# An antibody Fv against a helical face of ParE

The target, plasmid stabilization system protein ParE from Algoriphagus: MRIHFTEEAWNSLDKTTDFYLFELDIPAFIVDKIIRELLKKVQLLVENPYLGQKEPFLSHLGKNHRRIFYMNIKIIYRIEEDELYITDFFDSRQNPSKMKS

The starting antibody Fv: VH: DVQLQESGPSLVKPSQTLSLTCSVTGDPVNRVLWSWIRKFPGNRLEYMGYVGYLGSIDYNPSLKSRISITRDTSKNQYYLDLNSVTTEDTATYYCANNYGAYWGQGTLVTVSA VL: DIVLTQSPATLSVTPGNSVSLSCRASQSVDDDLHWYQQKSHESPRLLIKFGAIRMSGIPSRFSGSGSGTDFTLSINSVETEDFGMYFCQQEDNPPFTFGGGTKLEIK

The predicted pose of the binder on its target:
Amino acid sequence: MRIHFTEEAWNSLDKTTDFYLFELDIPAFIVDKIIRELLKKVQLLVENPYLGQKEPFLSHLGKNHRRIFYMNIKIIYRIEEDELYITDFFDSRQNPSKMKS
Amino acid sequence: DVQLQESGPSLVKPSQTLSLTCSVTGDPVNRVLWSWIRKFPGNRLEYMGYVGYLGSIDYNPSLKSRISITRDTSKNQYYLDLNSVTTEDTATYYCANNYGAYWGQGTLVTVSA
Amino acid sequence: DIVLTQSPATLSVTPGNSVSLSCRASQSVDDDLHWYQQKSHESPRLLIKFGAIRMSGIPSRFSGSGSGTDFTLSINSVETEDFGMYFCQQEDNPPFTFGGGTKLEIK
Repeated sequence: MRIHFTEEAWNSLDKTTDFYLFELDIPAFIVDKIIRELLKKVQLLVENPYLGQKEPFLSHLGKNHRRIFYMNIKIIYRIEEDELYITDFFDSRQNPSKMKS
Repeated sequence: DVQLQESGPSLVKPSQTLSLTCSVTGDPVNRVLWSWIRKFPGNRLEYMGYVGYLGSIDYNPSLKSRISITRDTSKNQYYLDLNSVTTEDTATYYCANNYGAYWGQGTLVTVSA
Repeated sequence: DIVLTQSPATLSVTPGNSVSLSCRASQSVDDDLHWYQQKSHESPRLLIKFGAIRMSGIPSRFSGSGSGTDFTLSINSVETEDFGMYFCQQEDNPPFTFGGGTKLEIK
């Protein structure tokens, strides 16, 4: 199973890291470790891609979006034709209407 | 598909700076960890350091006074500079992405007078 | 620095037999331990990531096990293309480090 990251997922990760660096004042080396653990979590998801629960906020799109968590971050993904698509890295403290698909 | 290619000199004199370029295709250099690793004669591997997602840098402490890893996202390249080289820096140098899934072919650099 | 100790340094085996290669870490690396194969004049090839996850395209005769400090790479029914160097690498805590390697050679 291959992993694909949408451009929106990368942009959302940039926003989440900016939030941690500049609003929460977390040191950069800690934010870097959080990103490494997020990306590791995505790599491990390939072994059990249905581990995540369906994401109710995105259910209206009919694409069976799922979520897993790392800390306060939802990793939003979908499975399409036996491939894994990462669509968002969403901090749960943000307004859900900003969630990417 | 990700491809990595090292480029730079194959011969460097002692006390000079060794400068290498890794050219990456298929993935932006600002989205995962991008590493430099070297293999000495005798099959010993050394992790030299990486540049991370935020541009954060981590260097092997044994090299910290001499090493610089940088990137240029517009060219999709990242770089190794190793200052004040000696013959003990003779090695095959590899660029690789994190998780080790993709490696360059390696480039042998000889440090000799 | 986390030291990875690989044993044995050299392992001689007749093709068809099975072997186990050991990697021991000086402190826990959780499951952040990777196994590489390197043949002469080639770049390292990732076989197993995170202790036990076999990479796509790697034959099923390769398997990894362990966590924390003790890790094993197993090769069931060694084939002639399997001879070469095997390295473990930790990615838990910088500086990331490699083991000294195990040479797998024909008996």

The site lay mostly on target helices. Trp10, Leu13, Leu21, Val31 and Ile35 of ParE formed a hydrophobic patch facing CDR-H2, bordered by Asp14 and Asp32. Target Arg36 met CDR-H1, while the light chain covered the stretch from Glu37 to Glu47.

Binder residues are labelled heavy or light and numbered sequentially along each chain, without an antibody numbering scheme. Nothing was measured experimentally: all structures and binding effects were computational predictions.

## The aromatic residues of CDR-H2 and CDR-H3

Round 1 put histidine in place of both heavy Tyr53 and light Lys49, and the modelled interface deteriorated. The tyrosine had rested against target Trp10, Leu13 and Ile35 and hydrogen-bonded to Asp14, while the lysine had bonded to target Gln43. The variant could not be placed reliably, so no new contacts explained the loss, and neither edit was kept.

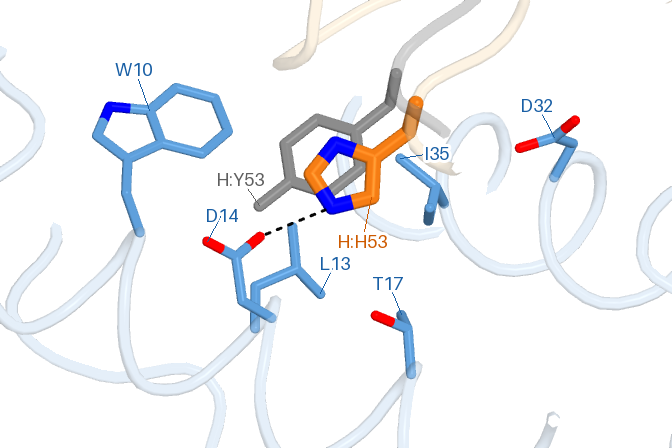
Histidine (new, orange) in place of heavy Tyr53 (old, gray), with target residues including Trp10, Asp14 and Ile35 in blue. The close-ups each come from a single predicted structure, whose polar contacts are dashed; the text follows the consensus of the predictions, so the two can differ.

Round 2 tried glutamine in place of heavy Tyr53, which was predicted to be harmless. Glutamine gave up target Leu13 but retained the packing with Trp10 and Ile35 and the hydrogen bond to Asp14. A ring therefore seemed dispensable, although new contacts elsewhere may have compensated. The starting design remained the best so far.

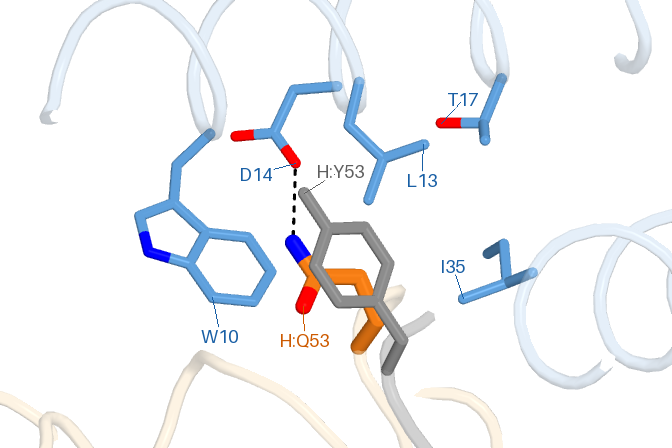
Glutamine in place of heavy Tyr53, with target Trp10, Leu13, Asp14, Thr17 and Ile35.

In round 3, tryptophan in place of heavy Tyr99 brought a predicted gain. The tyrosine had hydrogen-bonded to the backbone of target Lys40, whereas tryptophan lay against Lys40 and Gln43. The methylene groups of such polar residues offer a packing surface, which the broad indole probably exploited. The edit was carried forward.

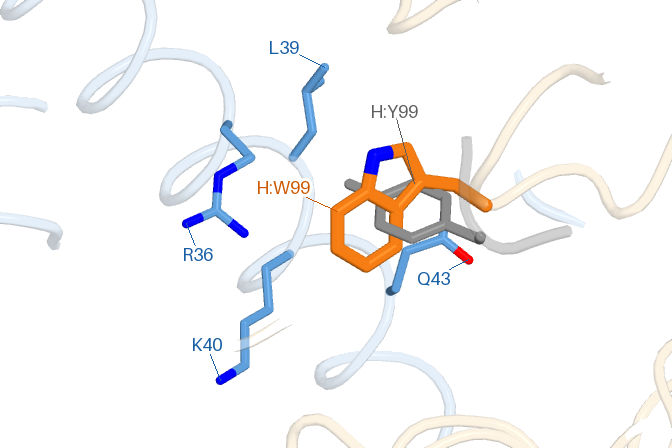
Tryptophan in place of heavy Tyr99, with target Arg36, Leu39, Lys40 and Gln43.

## Along the target helix from Ala28 to Leu44

Round 4 placed isoleucine in place of heavy Ser56 and left the modelled interface about level with the best design so far. Serine's hydrogen bonds to target Asp32 disappeared, but isoleucine still touched that residue and reached Ala28, and heavy Tyr50 gained a bond to the aspartate. The exchange appeared even, and serine stayed.

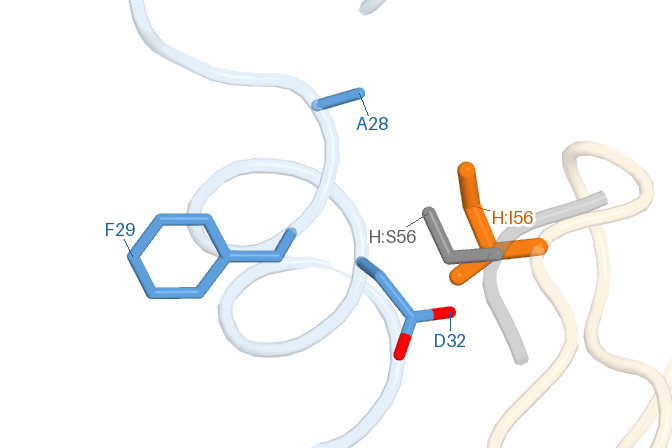
Isoleucine in place of heavy Ser56, with target Ala28, Phe29 and Asp32.

Arginine in place of heavy Leu54, in round 5, gave neither a predicted gain nor a loss. Leucine had nestled among target Thr17, Leu21, Val31, Asp32 and Ile35. Arginine instead formed a salt bridge with target Asp18 and a hydrogen bond to the backbone of Asp14. These polar contacts seemingly only repaid the lost packing, and the edit was set aside.

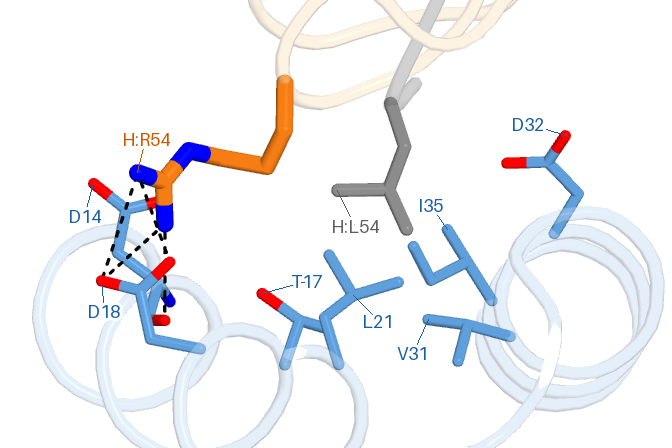
Arginine in place of heavy Leu54, with target residues including Asp14, Asp18, Leu21 and Ile35.

Round 6 combined aspartate in place of heavy Leu33 with asparagine in place of light Phe50, a pair predicted to be harmless. Aspartate turned leucine's packing against target Arg36 into a salt bridge. Asparagine lost phenylalanine's contacts with target Lys40 and Leu44, and the bridge from light Asp31 to that lysine also went. Opposing effects may have cancelled; neither edit was retained.

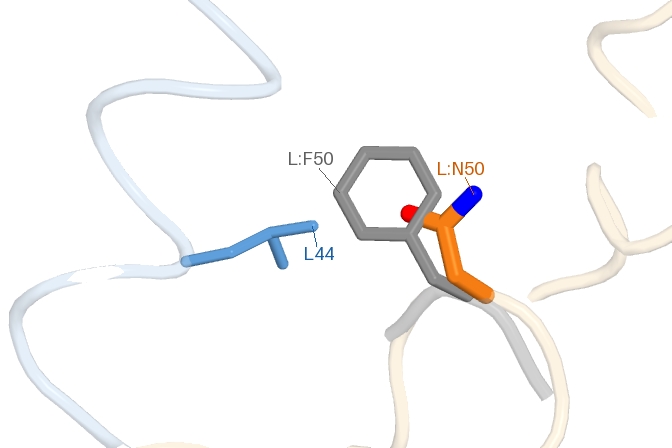
Asparagine in place of light Phe50 near target Leu44, with the old binder laid onto the new pose.

With methionine in place of heavy Leu54 and asparagine in place of light Asp32, round 7 improved the modelled interface. Of leucine's target partners, methionine kept only Val31 and Asp32, while asparagine replaced a salt bridge to target Lys40 with a hydrogen bond. Those changes did not readily explain the gain. Heavy Tyr50 and light Asp92 gained hydrogen bonds elsewhere, however, and the amide removed a negative charge that had sat near target Glu37 in the starting model, possibly easing repulsion. Both edits entered the best design so far, their separate contributions unknown.

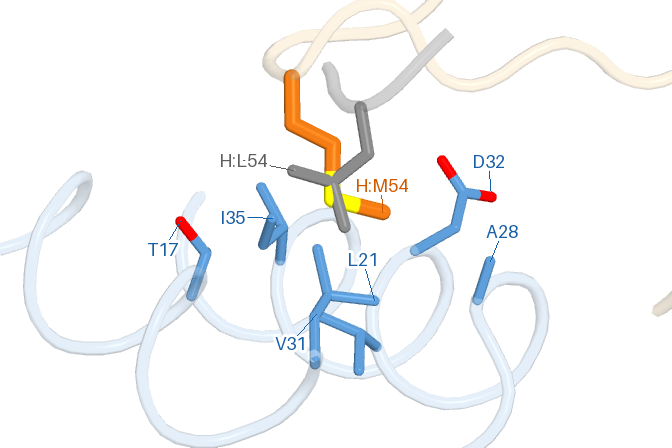
Methionine in place of heavy Leu54, with target residues including Leu21, Val31, Asp32 and Ile35.

## Around target Trp10, Arg36 and Leu44

Round 8 introduced alanine in place of heavy Arg31 and asparagine in place of heavy Tyr53, for a predicted loss. Arginine had paired with target Glu7 and lain against Trp10, and tyrosine had engaged Trp10, Leu13, Asp14 and Ile35. Neither replacement held a stable contact, and the binder shifted. The shorter side chains probably could not reach this patch, and both were dropped.

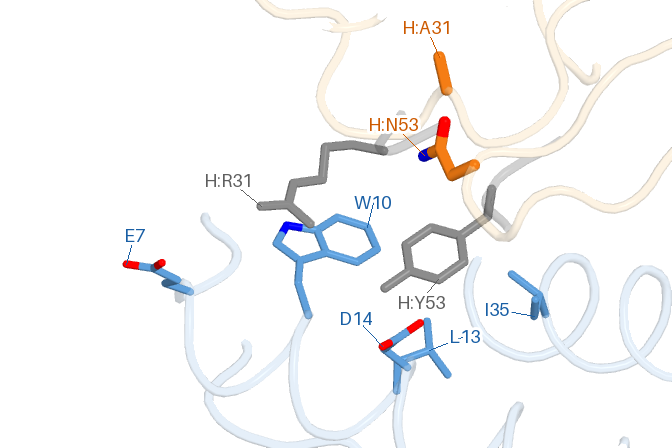
Alanine in place of heavy Arg31 and asparagine in place of heavy Tyr53, with target Glu7, Trp10, Leu13, Asp14 and Ile35.

In round 9, arginine in place of heavy Leu33 and leucine in place of light Phe50 were together predicted to be very harmful. The original residues had covered target Arg36, Lys40 and Leu44, but the variant yielded no dependable binding geometry. Arginine facing target Arg36 plausibly caused repulsion where leucine and aspartate had been accommodated, though the light-chain edit may have contributed. The pair was discarded.

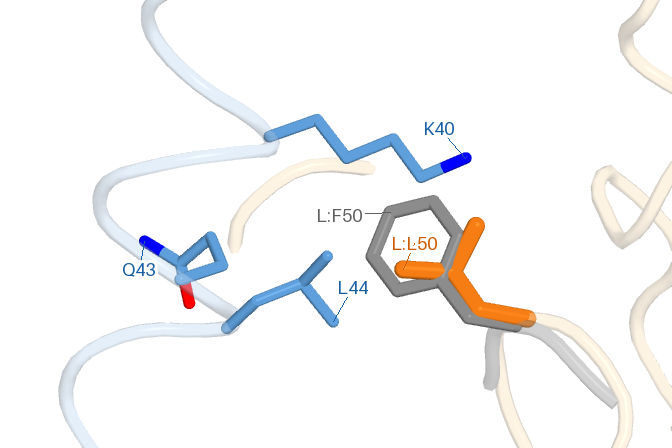
Leucine in place of light Phe50, with target Lys40, Gln43 and Leu44, the variant laid onto the earlier design's pose.

## The neighbourhood of target Asp32 and Lys33

Round 10 tested alanine in place of heavy Ser56 and glutamate in place of light Asp92, with little predicted change. Alanine stayed against target Asp32 but lacked serine's hydrogen bond. Glutamate preserved a backbone hydrogen bond to target Lys33 and added a salt bridge. One polar interaction may have offset the other, and the best design so far stood.

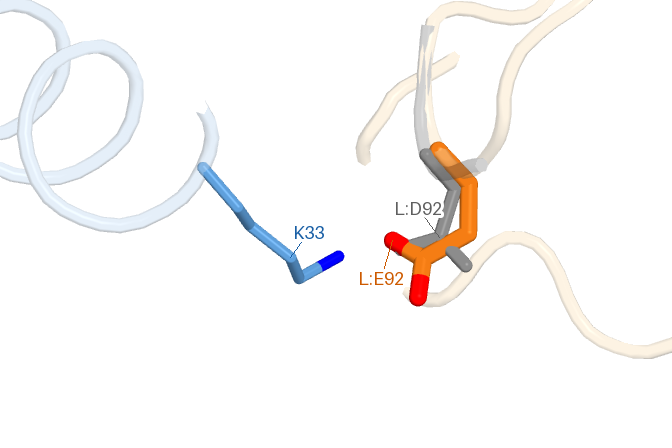
Glutamate in place of light Asp92, with target Lys33.

Round 11 brought asparagine in place of heavy Gly52 and valine in place of light Ile53, a combination predicted to be helpful. Glycine had made no lasting contact, whereas asparagine settled against target Asp32; valine simply maintained isoleucine's contact with target Glu47. Heavy Ser56 lost its hydrogen bond, but the light chain gained polar contacts with target Lys33, Arg36 and Glu37. The benefit may have come from filling space, from these wider adjustments, or from both. The two edits were carried forward.

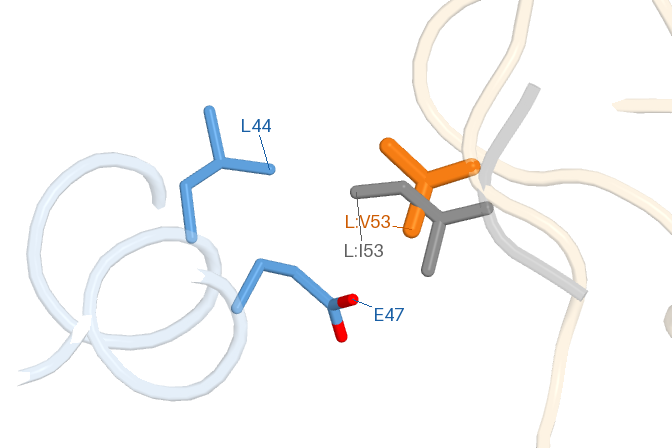
Valine in place of light Ile53, with target Leu44 and Glu47.

When round 12 put lysine in place of heavy Arg31 and aspartate in place of heavy Asn52, the modelled interface deteriorated sharply. No trustworthy pose emerged, so only the old contacts offered clues. Aspartate would have set a negative charge against target Asp32, while lysine lacked the flat guanidinium of the arginine that had met target Glu7 and Trp10. Either could have mattered, and neither was kept.

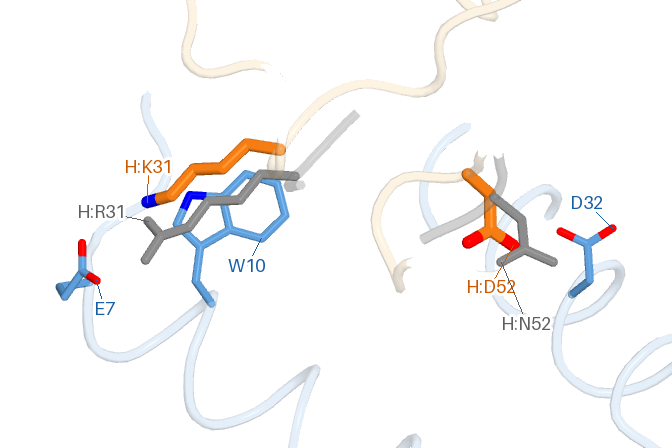
Lysine in place of heavy Arg31 and aspartate in place of heavy Asn52, laid onto the earlier design's pose, with target Glu7, Trp10 and Asp32.

Round 13 used isoleucine in place of both heavy Ser56 and heavy Asp58, producing a predicted gain. Neither old residue had a persistent target contact by then. Heavy Ile56 now met target Leu21, Ala28, Val31 and Asp32, and heavy Ile58 met target Phe29 and Asp32. The binder shifted, bringing heavy Asn30 to the target strand at Ile3 and Phe5 and rearranging the packing of heavy Tyr53 and Met54.

Wider hydrophobic coverage was a likely cause, perhaps aided by removing an acid near target Asp32. Heavy Ile56 alone had made little difference in round 4, so the gain presumably involved heavy Ile58 or the intervening edits. Both isoleucines were retained.

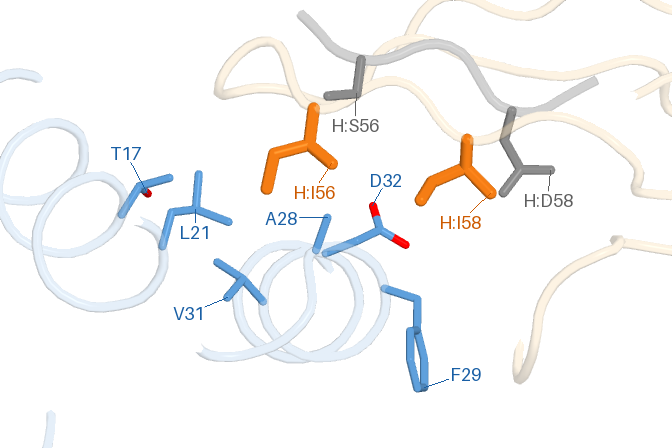
Isoleucine in place of heavy Ser56 and Asp58, with target residues including Leu21, Ala28, Phe29, Val31 and Asp32.

## CDR-H1 and the light-chain loops

In round 14, phenylalanine in place of heavy Arg31 and asparagine in place of light Phe50 gave a large predicted loss. Arginine had lain against target Trp10 and, in the shifted pose, paired with Asp14; phenylalanine found no stable partner. Light Asn50 touched target Lys40 but missed Leu44, and heavy Tyr50 let go of target Arg36. The same asparagine had been tolerated in round 6, which cast suspicion on the loss of arginine, although the background and accompanying edit differed. Both edits were rejected.

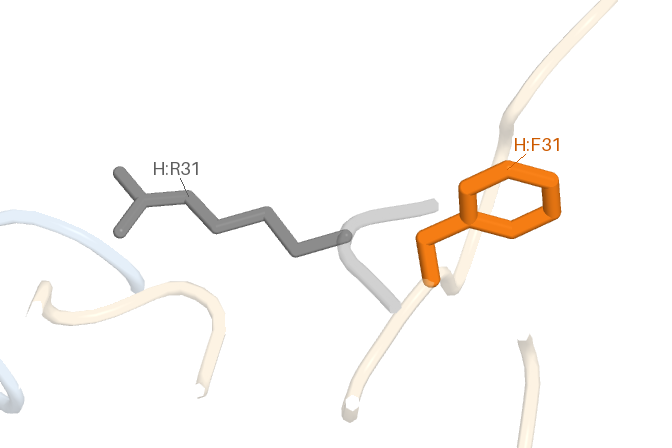
Phenylalanine in place of heavy Arg31, with the old binder laid onto the new pose and no target residue close enough to be drawn.

Lysine in place of light Glu91, in round 15, was predicted to be strongly harmful. Glutamate had hydrogen-bonded through its backbone to target Arg36, which lysine only grazed. Farther away, heavy Asn30 left the target strand and heavy Arg31 switched from target Asp14 back to Glu7. A backbone bond needs no particular side chain, so the likelier cause was charge reversal near target Arg36, unsettling the wider interface. Glutamate stayed.

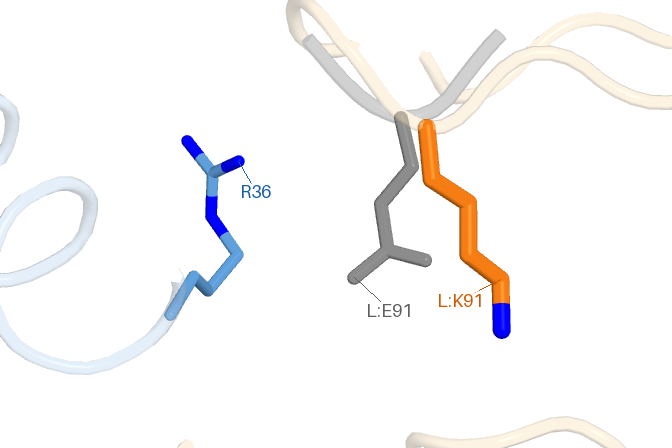
Lysine in place of light Glu91, with target Arg36.

## The interface as a whole

The design from round 13 was the best overall, with a confidently modelled interface and a large predicted gain over the start. It carried heavy Asn52, Met54, Ile56, Ile58 and Trp99, together with light Asn32 and Val53.

Its sequence: VH: DVQLQESGPSLVKPSQTLSLTCSVTGDPVNRVLWSWIRKFPGNRLEYMGYVNYMGIIIYNPSLKSRISITRDTSKNQYYLDLNSVTTEDTATYYCANNWGAYWGQGTLVTVSA VL: DIVLTQSPATLSVTPGNSVSLSCRASQSVDDNLHWYQQKSHESPRLLIKFGAVRMSGIPSRFSGSGSGTDFTLSINSVETEDFGMYFCQQEDNPPFTFGGGTKLEIK

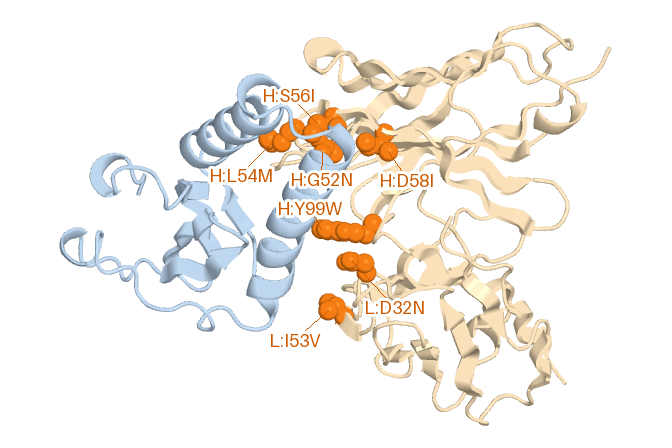
The whole final complex, with the target pale blue, the binder pale orange and side chains that differ from the start as orange spheres.

The predictions favored broad hydrophobic coverage by CDR-H2, with heavy Tyr53, Met54, Ile56 and Ile58 spread over target Trp10, Leu21, Phe29 and Ile35, although glutamine had also served at heavy position 53. Neutral hydrogen-bonding residues, heavy Tyr50 and Asn52, suited target Asp32, much as light Asn32 suited target Glu37 and Lys40. Heavy Trp99, a large aromatic against target Gln43, was the only gain isolated to a single edit.

The models also favored keeping heavy Arg31 beside target Trp10 and a neighbouring acid, and light Phe50 over target Lys40 and Leu44, on the less certain evidence of paired edits. Acidic light Asp31 and Asp92 complemented target Lys40 and Lys33. The predictions argued against shortening heavy residues 31 and 53 together, against histidines at both heavy 53 and light 49, and probably against an acid at heavy 52. Most clearly, they disfavored added positive charge near target Arg36.